# Minibinder swaps against a sigma-70 family factor

The target is a sigma-70 family RNA polymerase sigma factor from Bacillota.

Target sequence: MYEKKQKRKKVESMEDLKIIQLYWEREESAIIQTKEKYGKTMEQLAYRLLFDYQDTEECCSDTYWDLWNALPPNRPIHFKAFIMRICRCNAMNRLERREAKKRKCVMVEMTKELEETIPDETFQKTSEGELTVYIQDYLRSLPSDKRILFVRRYWYGDSIKELAVMFCMTQSSVKVSLFRMREQFKEMLVCQGVIESH

Starting binder: SEARRYLLQLPTLEPEEVLEVIREVFRNADRFSEDDLFRIFRDARSYVEFQAELARGRGDEEAKRRAQEVLERINDVLDEYYE

Computed backbone of the complex, before any changes:
């Protein structure tokens, strides 16, 4: 067992050196061999970070391109670690871009549930920075359990069914609690002059 | 479950506290399925990004910088887990 593990590490190290050399020789087969040996591991890592098959595929494609351009001049001692670091960076960069888009849409998602009381165009006219201040003020006003429920609904996007299970509540109780919180937030916006009272 | 506890805890935390939770979770990674481990990681990062956005919106540049620094340290925890 111990000798077998050491023999496997030596064989894997020689295989990696051969793959790295193919990159240095500008042989496109280097990418094929990288994918054969490390492709599943890359896909698993990227998917766990991105939780989306399309984003995962694009992240892996970017990682192969980055390897092609990094080798040469790099000759990493730990090839697997080198690959996975690039893959993690690409996945985290994609995740960050996705979350930035989500931040811009946070108020729009909330207004879809407030549609009967607050028009979407009112929220679209209000600057993102202004709404952020009011969201923060409202969150600070909430007791901890209500704040958790609100954040999980509107920032994380958990469904009513998921929230009911997580908080040990009925779906009706979750809906009522969220409705009251939306009305309270609307009242705060009216008091601050962000929207008009009707 | 153990993961549920962390997921409910995250929205109650300051960025630096989120970092300490992530350090604890990854030190005890064998107690979690990989799916749960990475859900906690993703939700933690997302919440600290939200805190950075809130700080930006109120003009608190120092709180924004601290939150962004925490995000880098959270990423370091993942990198260390794979080394």
């Amino acid at each position: 067992m111990y000798e077998k593990k050491q023999k496997r590490k030596k064989v894997e190290s020689m295989e990696d050196l051969k793959i790295i050399q193919l990159y240095w020789e500008r042989e496109e087969s280097a990418i094929i061999q990288t994918k054969e040996k490390y492709g599943k591991t890359m896909e698993q890592l990227a998917y766990r970070l991105l939780f989306d098959y399309q984003d995962t595929e694009e992240c892996c494609s970017d990682t192969y391109w980055d390897l092609w351009n990094a080798l040469p001049p790099n000759r990493p001692i730990h090839f697997k670690a080198f690959i996975m670091r690039i893959c993690r960076c690409n996945a985290m960069n994609r995740l960050e871009r996705r979350e930035a888009k989500k931040r811009k849409c946070v108020m729009v998602e909330m207004t879809k549930e407030l549609e009967e009381t607050i028009p979407d165009e009112t929220f679209q006219k209000t600057s993102e920075g202004e709404l952020t201040v009011y969201i923060q003020d409202y969150l600070r006003s909430l007791p901890s359990d209500k704040r958790i429920l609100f954040v999980r609904r509107y920032w994380y996007g958990d469904s009513i069914k998921e929230l009911a299970v997580m908080f040990c509540m009925t779906q009706s109780s979750v809906k009522v609690s969220l409705f009251r919180m939306r009305e309270q937030f609307k009242e705060m916006l009216v008091c601050q002059g962000v929207i008009e009272s009707h | 479950s153990e993961a549920r506890r962390y997921l409910l805890q995250l929205p109650t935390l300051e960025p630096e506290e989120v970092l300490e939770v992530i350090r604890e979770v990854f030190r005890n990674a064998d107690r979690f399925s990989e799916d749960d481990l990475f859900r906690i990681f993703r939700d933690a990062r997302s919440y600290v990004e939200f805190q950075a956005e809130l700080a930006r919106g109120r003009g608190d540049e120092e709180a924004k910088r601290r939150a962004q620094e925490v995000l880098e340290r959270i990423n370091d925890v993942l990198d260390e887990y794979y080394e």

Every structure and binding outcome here is a computer prediction rather than a measurement.

## The far end of helix 3 and the R88 patch

Step 1 puts G57→Y and N75→K on the binder: predicted binding is flat against the template, meaning the best design so far, here the starting one. In helix 3, Y57 rests on target G129, T132 and V133, which glycine only grazes. In helix 4, K75 loosens the hold N75 has on target M92. Gain and loss may cancel, and neither swap is kept.

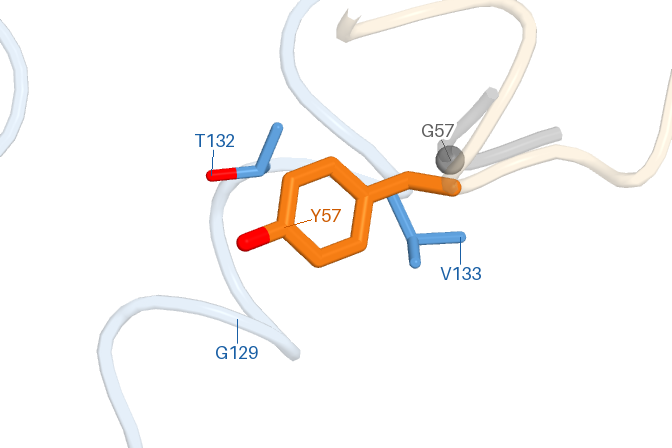
G57→Y beside target G129, T132 and V133, with the old side chain gray, the new one orange and target residues blue. Each close-up shows one of several predicted models, with close polar atoms joined by dashes; only those that persist from model to model count as bonds in the text.

Step 2 compares E34→P, E53→R and D79→A with the template, and predicted binding is worse. The variant has no reliable pose, so only the old contacts offer clues. Binder E34 and D79 form salt bridges with target R48 and R88, which proline and alanine cannot do. R53 would also bring positive charge near target R103.

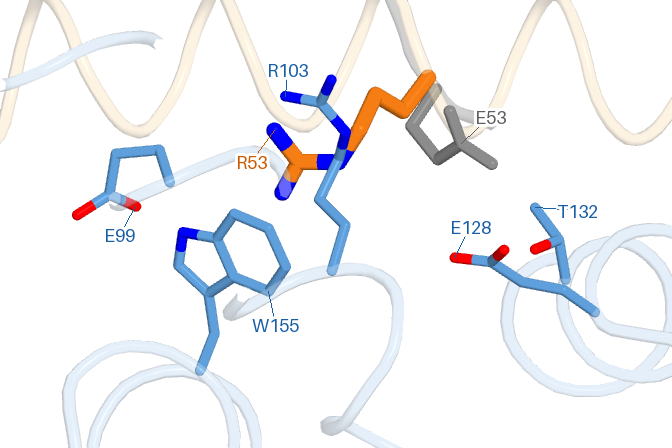
E53→R laid onto the template's pose, with target E99, R103, E128, T132 and W155.

In step 3, the D79→V variant looks like a worse binder than the template in the prediction. No dependable pose emerges. Valine cannot pair with the charge of target R88, so this template probably benefits from the aspartate's salt bridge.

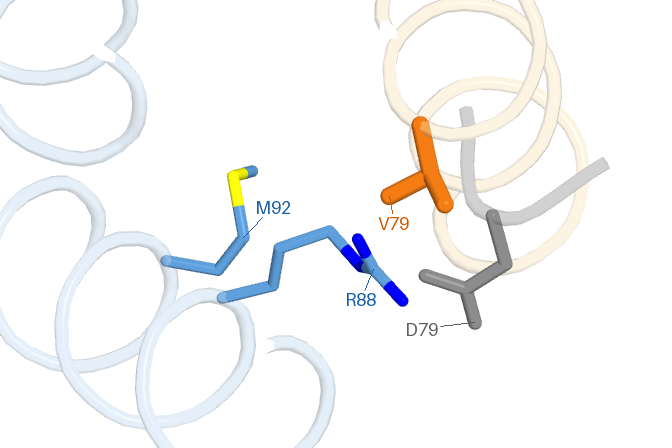
D79→V with target R88 and M92.

## Helix 1 and the start of helix 3

Step 4 combines R4→E, L8→E and D79→L, and the predicted consequence is weakened binding. In the template's helix 1, R4 hydrogen-bonds to the backbone of target M166, while L8 lies against M166 and F167. Glutamates seem ill suited to that greasy patch, and L79 gives up the bridge to target R88. Without a trustworthy pose, the blame cannot be divided.

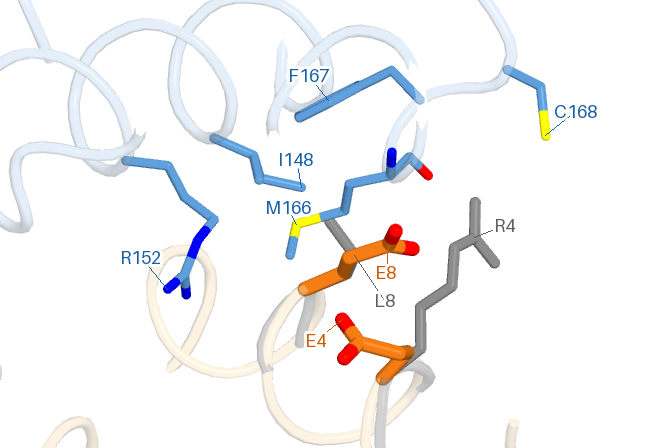
L8→E and R4→E laid onto the template's pose, with target I148, R152, M166, F167 and C168.

Step 5 brings L8→A, F38→H and D43→Y, and the modelled outcome for target engagement is a loss. Placement is again uncertain. Alanine shortens binder L8, histidine makes the ring against target L45, R48 and L49 more polar, and tyrosine removes the salt bridge from binder D43 to target R152. Any of these could hurt.

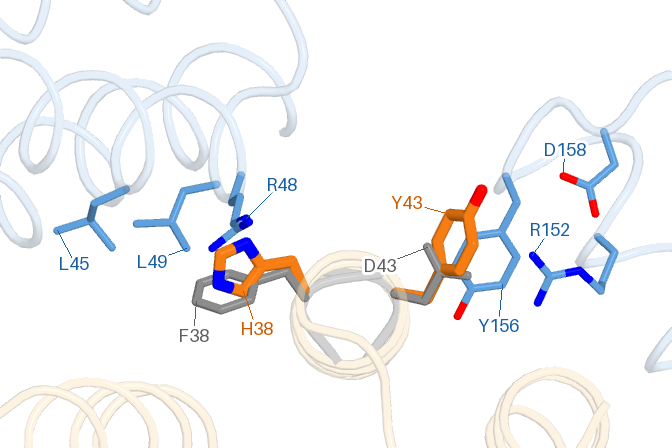
D43→Y and F38→H laid onto the template's pose, with target L45, R48, L49, R152, Y156 and D158.

Step 6 puts R4→Q, E34→K and F41→L on the binder: predicted binding is down, with no convincing pose. Lysine would face target R48 with a like charge, while glutamine and leucine may reach less well toward target M166 and L49. The starting design remains the template.

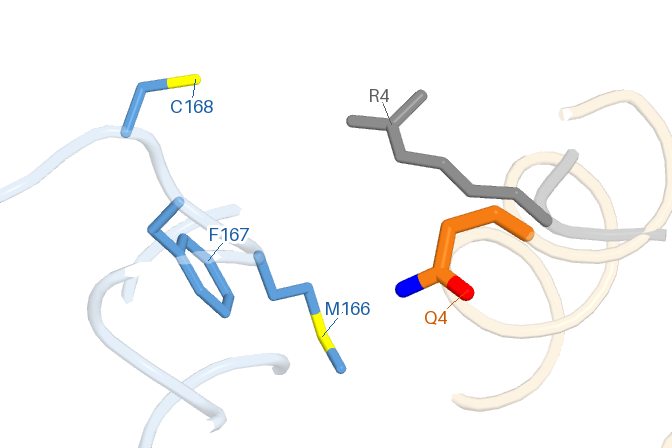
R4→Q with target M166, F167 and C168.

## The middle of helix 3 and the end of helix 4

Step 7 tests D35→R with Y47→W, and predicted binding is far better than the template's. Binder D35 only brushes target R48, whereas R35 lies against target F51, and arginine's flat, charged tip suits an aromatic ring. W47 keeps tyrosine's contact with target V151 and offers a broader nonpolar face. Elsewhere, binder D79 gains a salt bridge to target R85. Neither swap can take sole credit, and both enter the template.

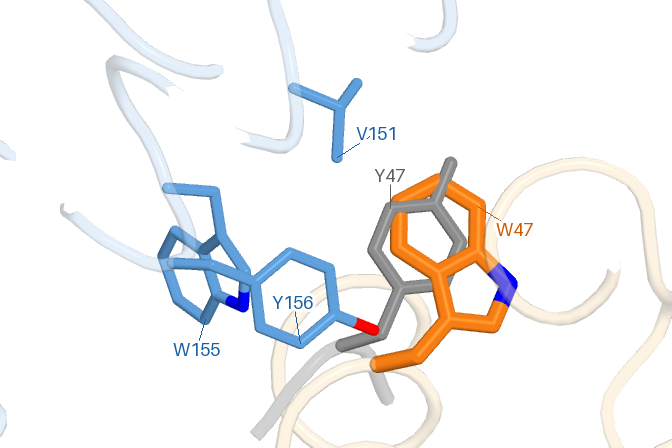
Y47→W with target V151, W155 and Y156.

In step 8, the variant with E53→I, N75→Y and Y82→E looks like a better binder in the prediction. Binder E53 has no stable partner in this template, but I53 settles against target W155. Y75 spans target R88 and M92, where asparagine reaches only R88. E82 gives up contact with target T41 and M84, keeps L45, and turns a hydrogen bond with R48 into a salt bridge. Each is a plausible chemical match, and all three carry forward.

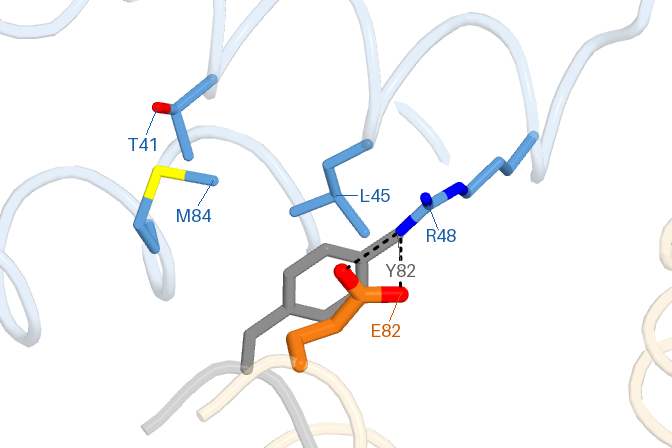
Y82→E with target T41, L45, R48 and M84.

Step 9 makes the swaps F38→Y, I53→T and R58→Q, and the predicted consequence is greatly weakened binding. Y38 keeps its contacts with target R48 and L49 and adds a hydrogen bond to R48. Q58 still bonds to target Q136 and removes a like charge near R140. Both look harmless, which casts suspicion on the smaller, more polar T53, since it nearly loses target W155. No variant tests it alone.

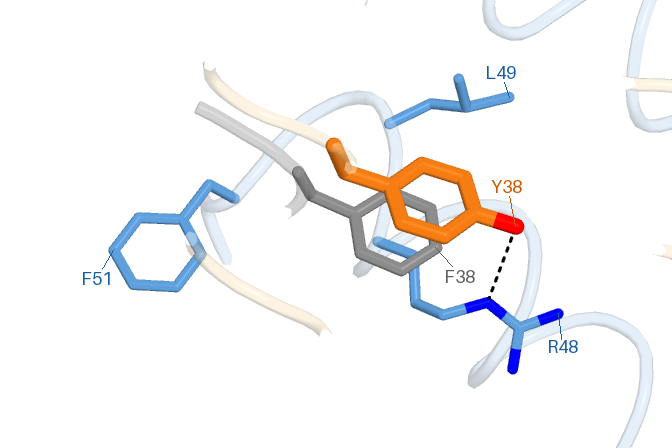
F38→Y with target R48, L49 and F51.

## The face around M166, R152 and V151

Step 10 is R4→I alone, and the modelled outcome for engagement is a loss. Arginine both lies along target M166 and donates a hydrogen bond to its backbone. Isoleucine hardly reaches it, so length and a donor group seem to matter more here than greasiness.

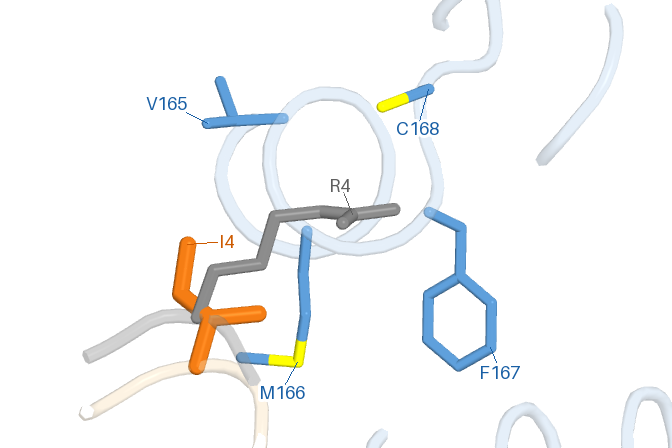
R4→I with target V165, M166, F167 and C168.

Step 11 puts L7→D, D43→Y and W47→M on the binder: predicted binding is sharply down. D7 gains a salt bridge to target R152 but loses leucine's backbone hydrogen bond to it and the contact with M166. Y43 still touches target R152 and Y156, but without aspartate's salt bridge or the backbone bond to Y156. M47 meets target V151 with a slimmer side chain. Moving the acid from 43 to 7 apparently cannot cover these losses.

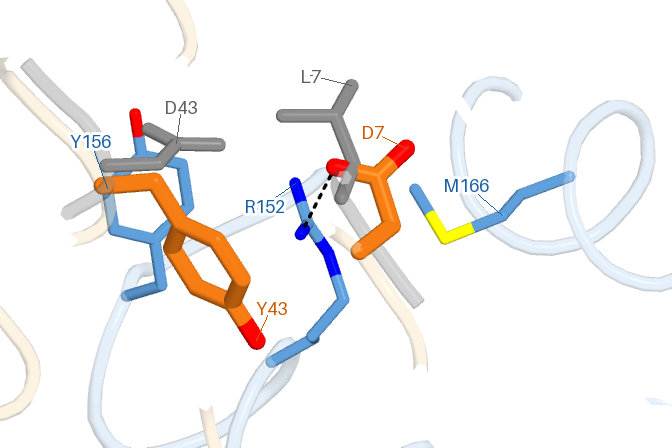
D43→Y and L7→D with target R152, Y156 and M166.

Step 12 pairs L10→M with W47→Y, and computed binding comes out worse than the template's. Either residue at binder position 10 only skims target Y156, and either ring at 47 touches V151, so the contacts don't explain the drop. Together with step 7, it suggests a preference for tryptophan without proving one.

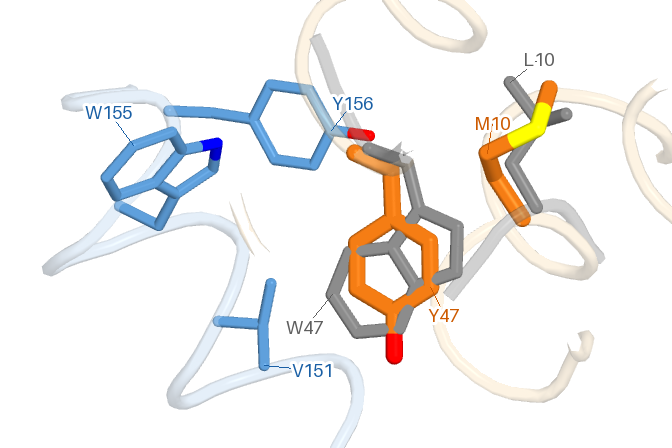
W47→Y and L10→M with target V151, W155 and Y156.

## Along helix 3 and across to helix 4

In step 13, the variant with E49→P and L54→I looks like a much worse binder in the prediction. It yields no reliable pose. Proline removes a like charge near target E96, but it probably disrupts helix 3, which supplies much of the interface. Isoleucine may also fit differently where leucine meets target T132 and Q136.

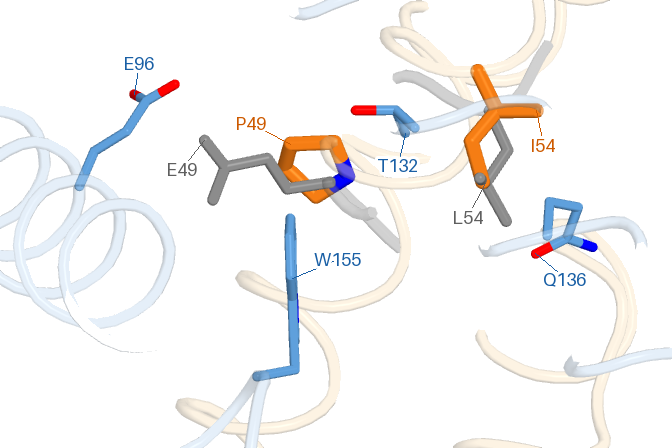
L54→I and E49→P with target E96, T132, Q136 and W155.

Step 14 combines D43→E, W47→R and E82→Y, and the predicted consequence is greatly weakened binding. With the pose uncertain, the reasons are guesses. Glutamate may overshoot aspartate's fit with target R152 and Y156, arginine puts charge against nonpolar V151, and tyrosine forfeits the salt bridge to R48.

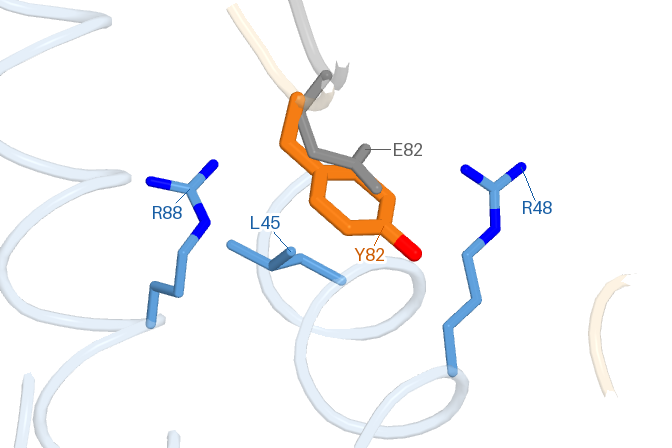
E82→Y with target L45, R48 and R88.

Step 15 brings L54→A, Q68→E and D79→V, and the modelled outcome for engagement is an improvement. A54 keeps target T132 but releases Q136, and binder F50 now reaches T132 too, perhaps using the freed space. Binder E49 gains a salt bridge to target R103, while position 68 has no lasting contact before or after. V79 lies against target R88 instead of pairing with its charge. That swap loses on its own in step 3, so either its new surroundings accommodate it or the other swaps outweigh its cost. All three join the template.

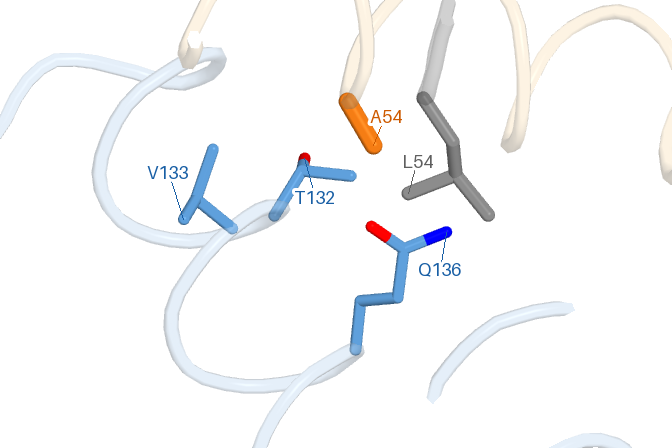
L54→A with target T132, V133 and Q136.

## The L49 and M92 patch and the interface rim

Step 16 puts R45→A and L78→Q on the binder: predicted binding is sharply down. Alanine loses both the contact binder R45 makes with target M92 and its salt bridge to E96. Q78 leaves target L49 and only grazes R88, where leucine rests on both. Binder Y75 loses R88 as well, so the pair seems to strip cover from one shared patch.

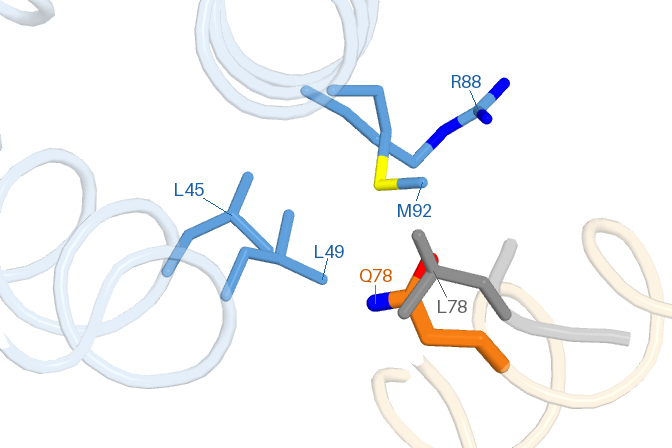
L78→Q with target L45, L49, R88 and M92.

Step 17 tests L7→I, R35→F and F41→E, and predicted binding is far worse, with no dependable pose. The likeliest culprit is E41, an acid replacing a ring that sits on nonpolar target L49 and M92. However, I7 and F35 could also disturb the contacts with target M166 and F51.

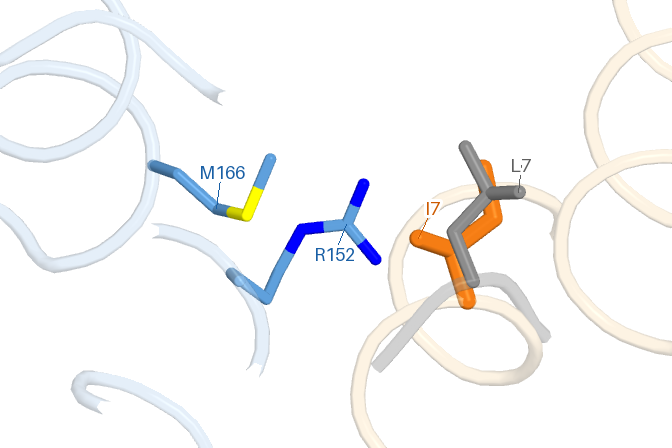
L7→I with target R152 and M166.

In step 18, the Q51→H variant looks like a better binder than the template in the prediction. Binder Q51 has no steady target contact, and histidine only brushes target Q136, so direct contact explains little. Binder W47 now also reaches target W155, suggesting an indirect adjustment in packing. The swap is kept.

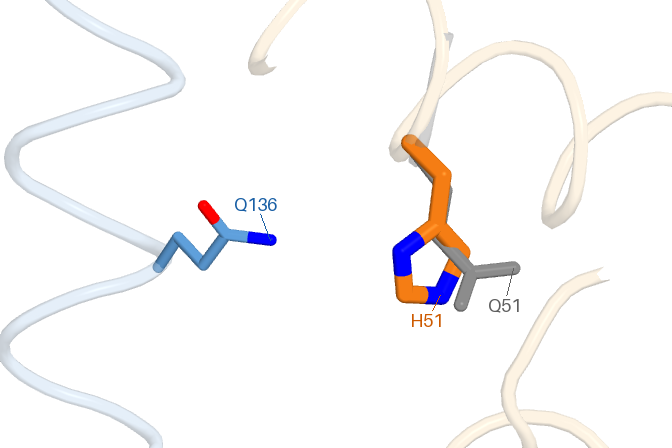
Q51→H with target Q136.

## What this target wants

The step 18 design is the overall best, predicted to bind far better than the start and modelled with a confident interface. It carries D35→R, Y47→W, Q51→H, E53→I, L54→A, Q68→E, N75→Y, D79→V and Y82→E.

Final binder: SEARRYLLQLPTLEPEEVLEVIREVFRNADRFSERDLFRIFRDARSWVEFHAIAARGRGDEEAKRRAEEVLERIYDVLVEYEE

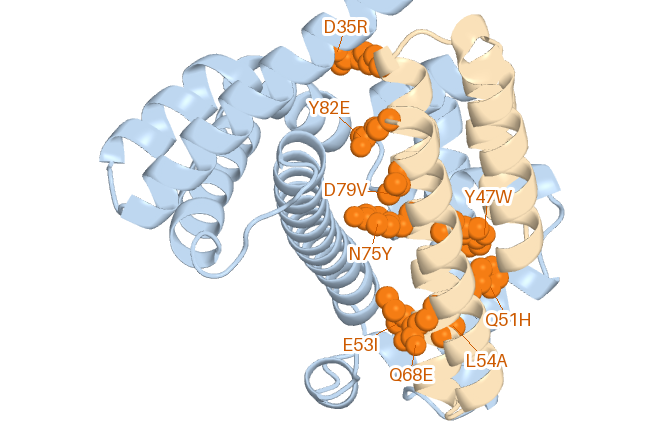
The final complex, with the target pale blue, the binder pale orange and side chains that differ from the start as orange spheres.

The predictions favor nonpolar cover on three target patches. Binder L8 and P11 cover the stretch around target I148, V151 and F167. Binder W47, F50 and I53 gather around target W155. Binder F38, F41, Y75 and L78 cover the area around target L49, R88 and M92.

Around these, they favor acids at binder 34 and 82 for target R48, and aspartate at 43 for R152. Arginine suits binder 4, 35 and 45, against target M166, F51 and M92 respectively. Histidine is preferred to glutamine at 51. Position 79 depends on context, and valine may be tolerable there because E82 also bridges to target R88 in the final design.

The predictions argue against proline within helix 3, against shrinking or charging the nonpolar anchors, and against replacing D43 or R4. Most of this evidence comes from combined swaps, so it is firmer for patches than for single residues.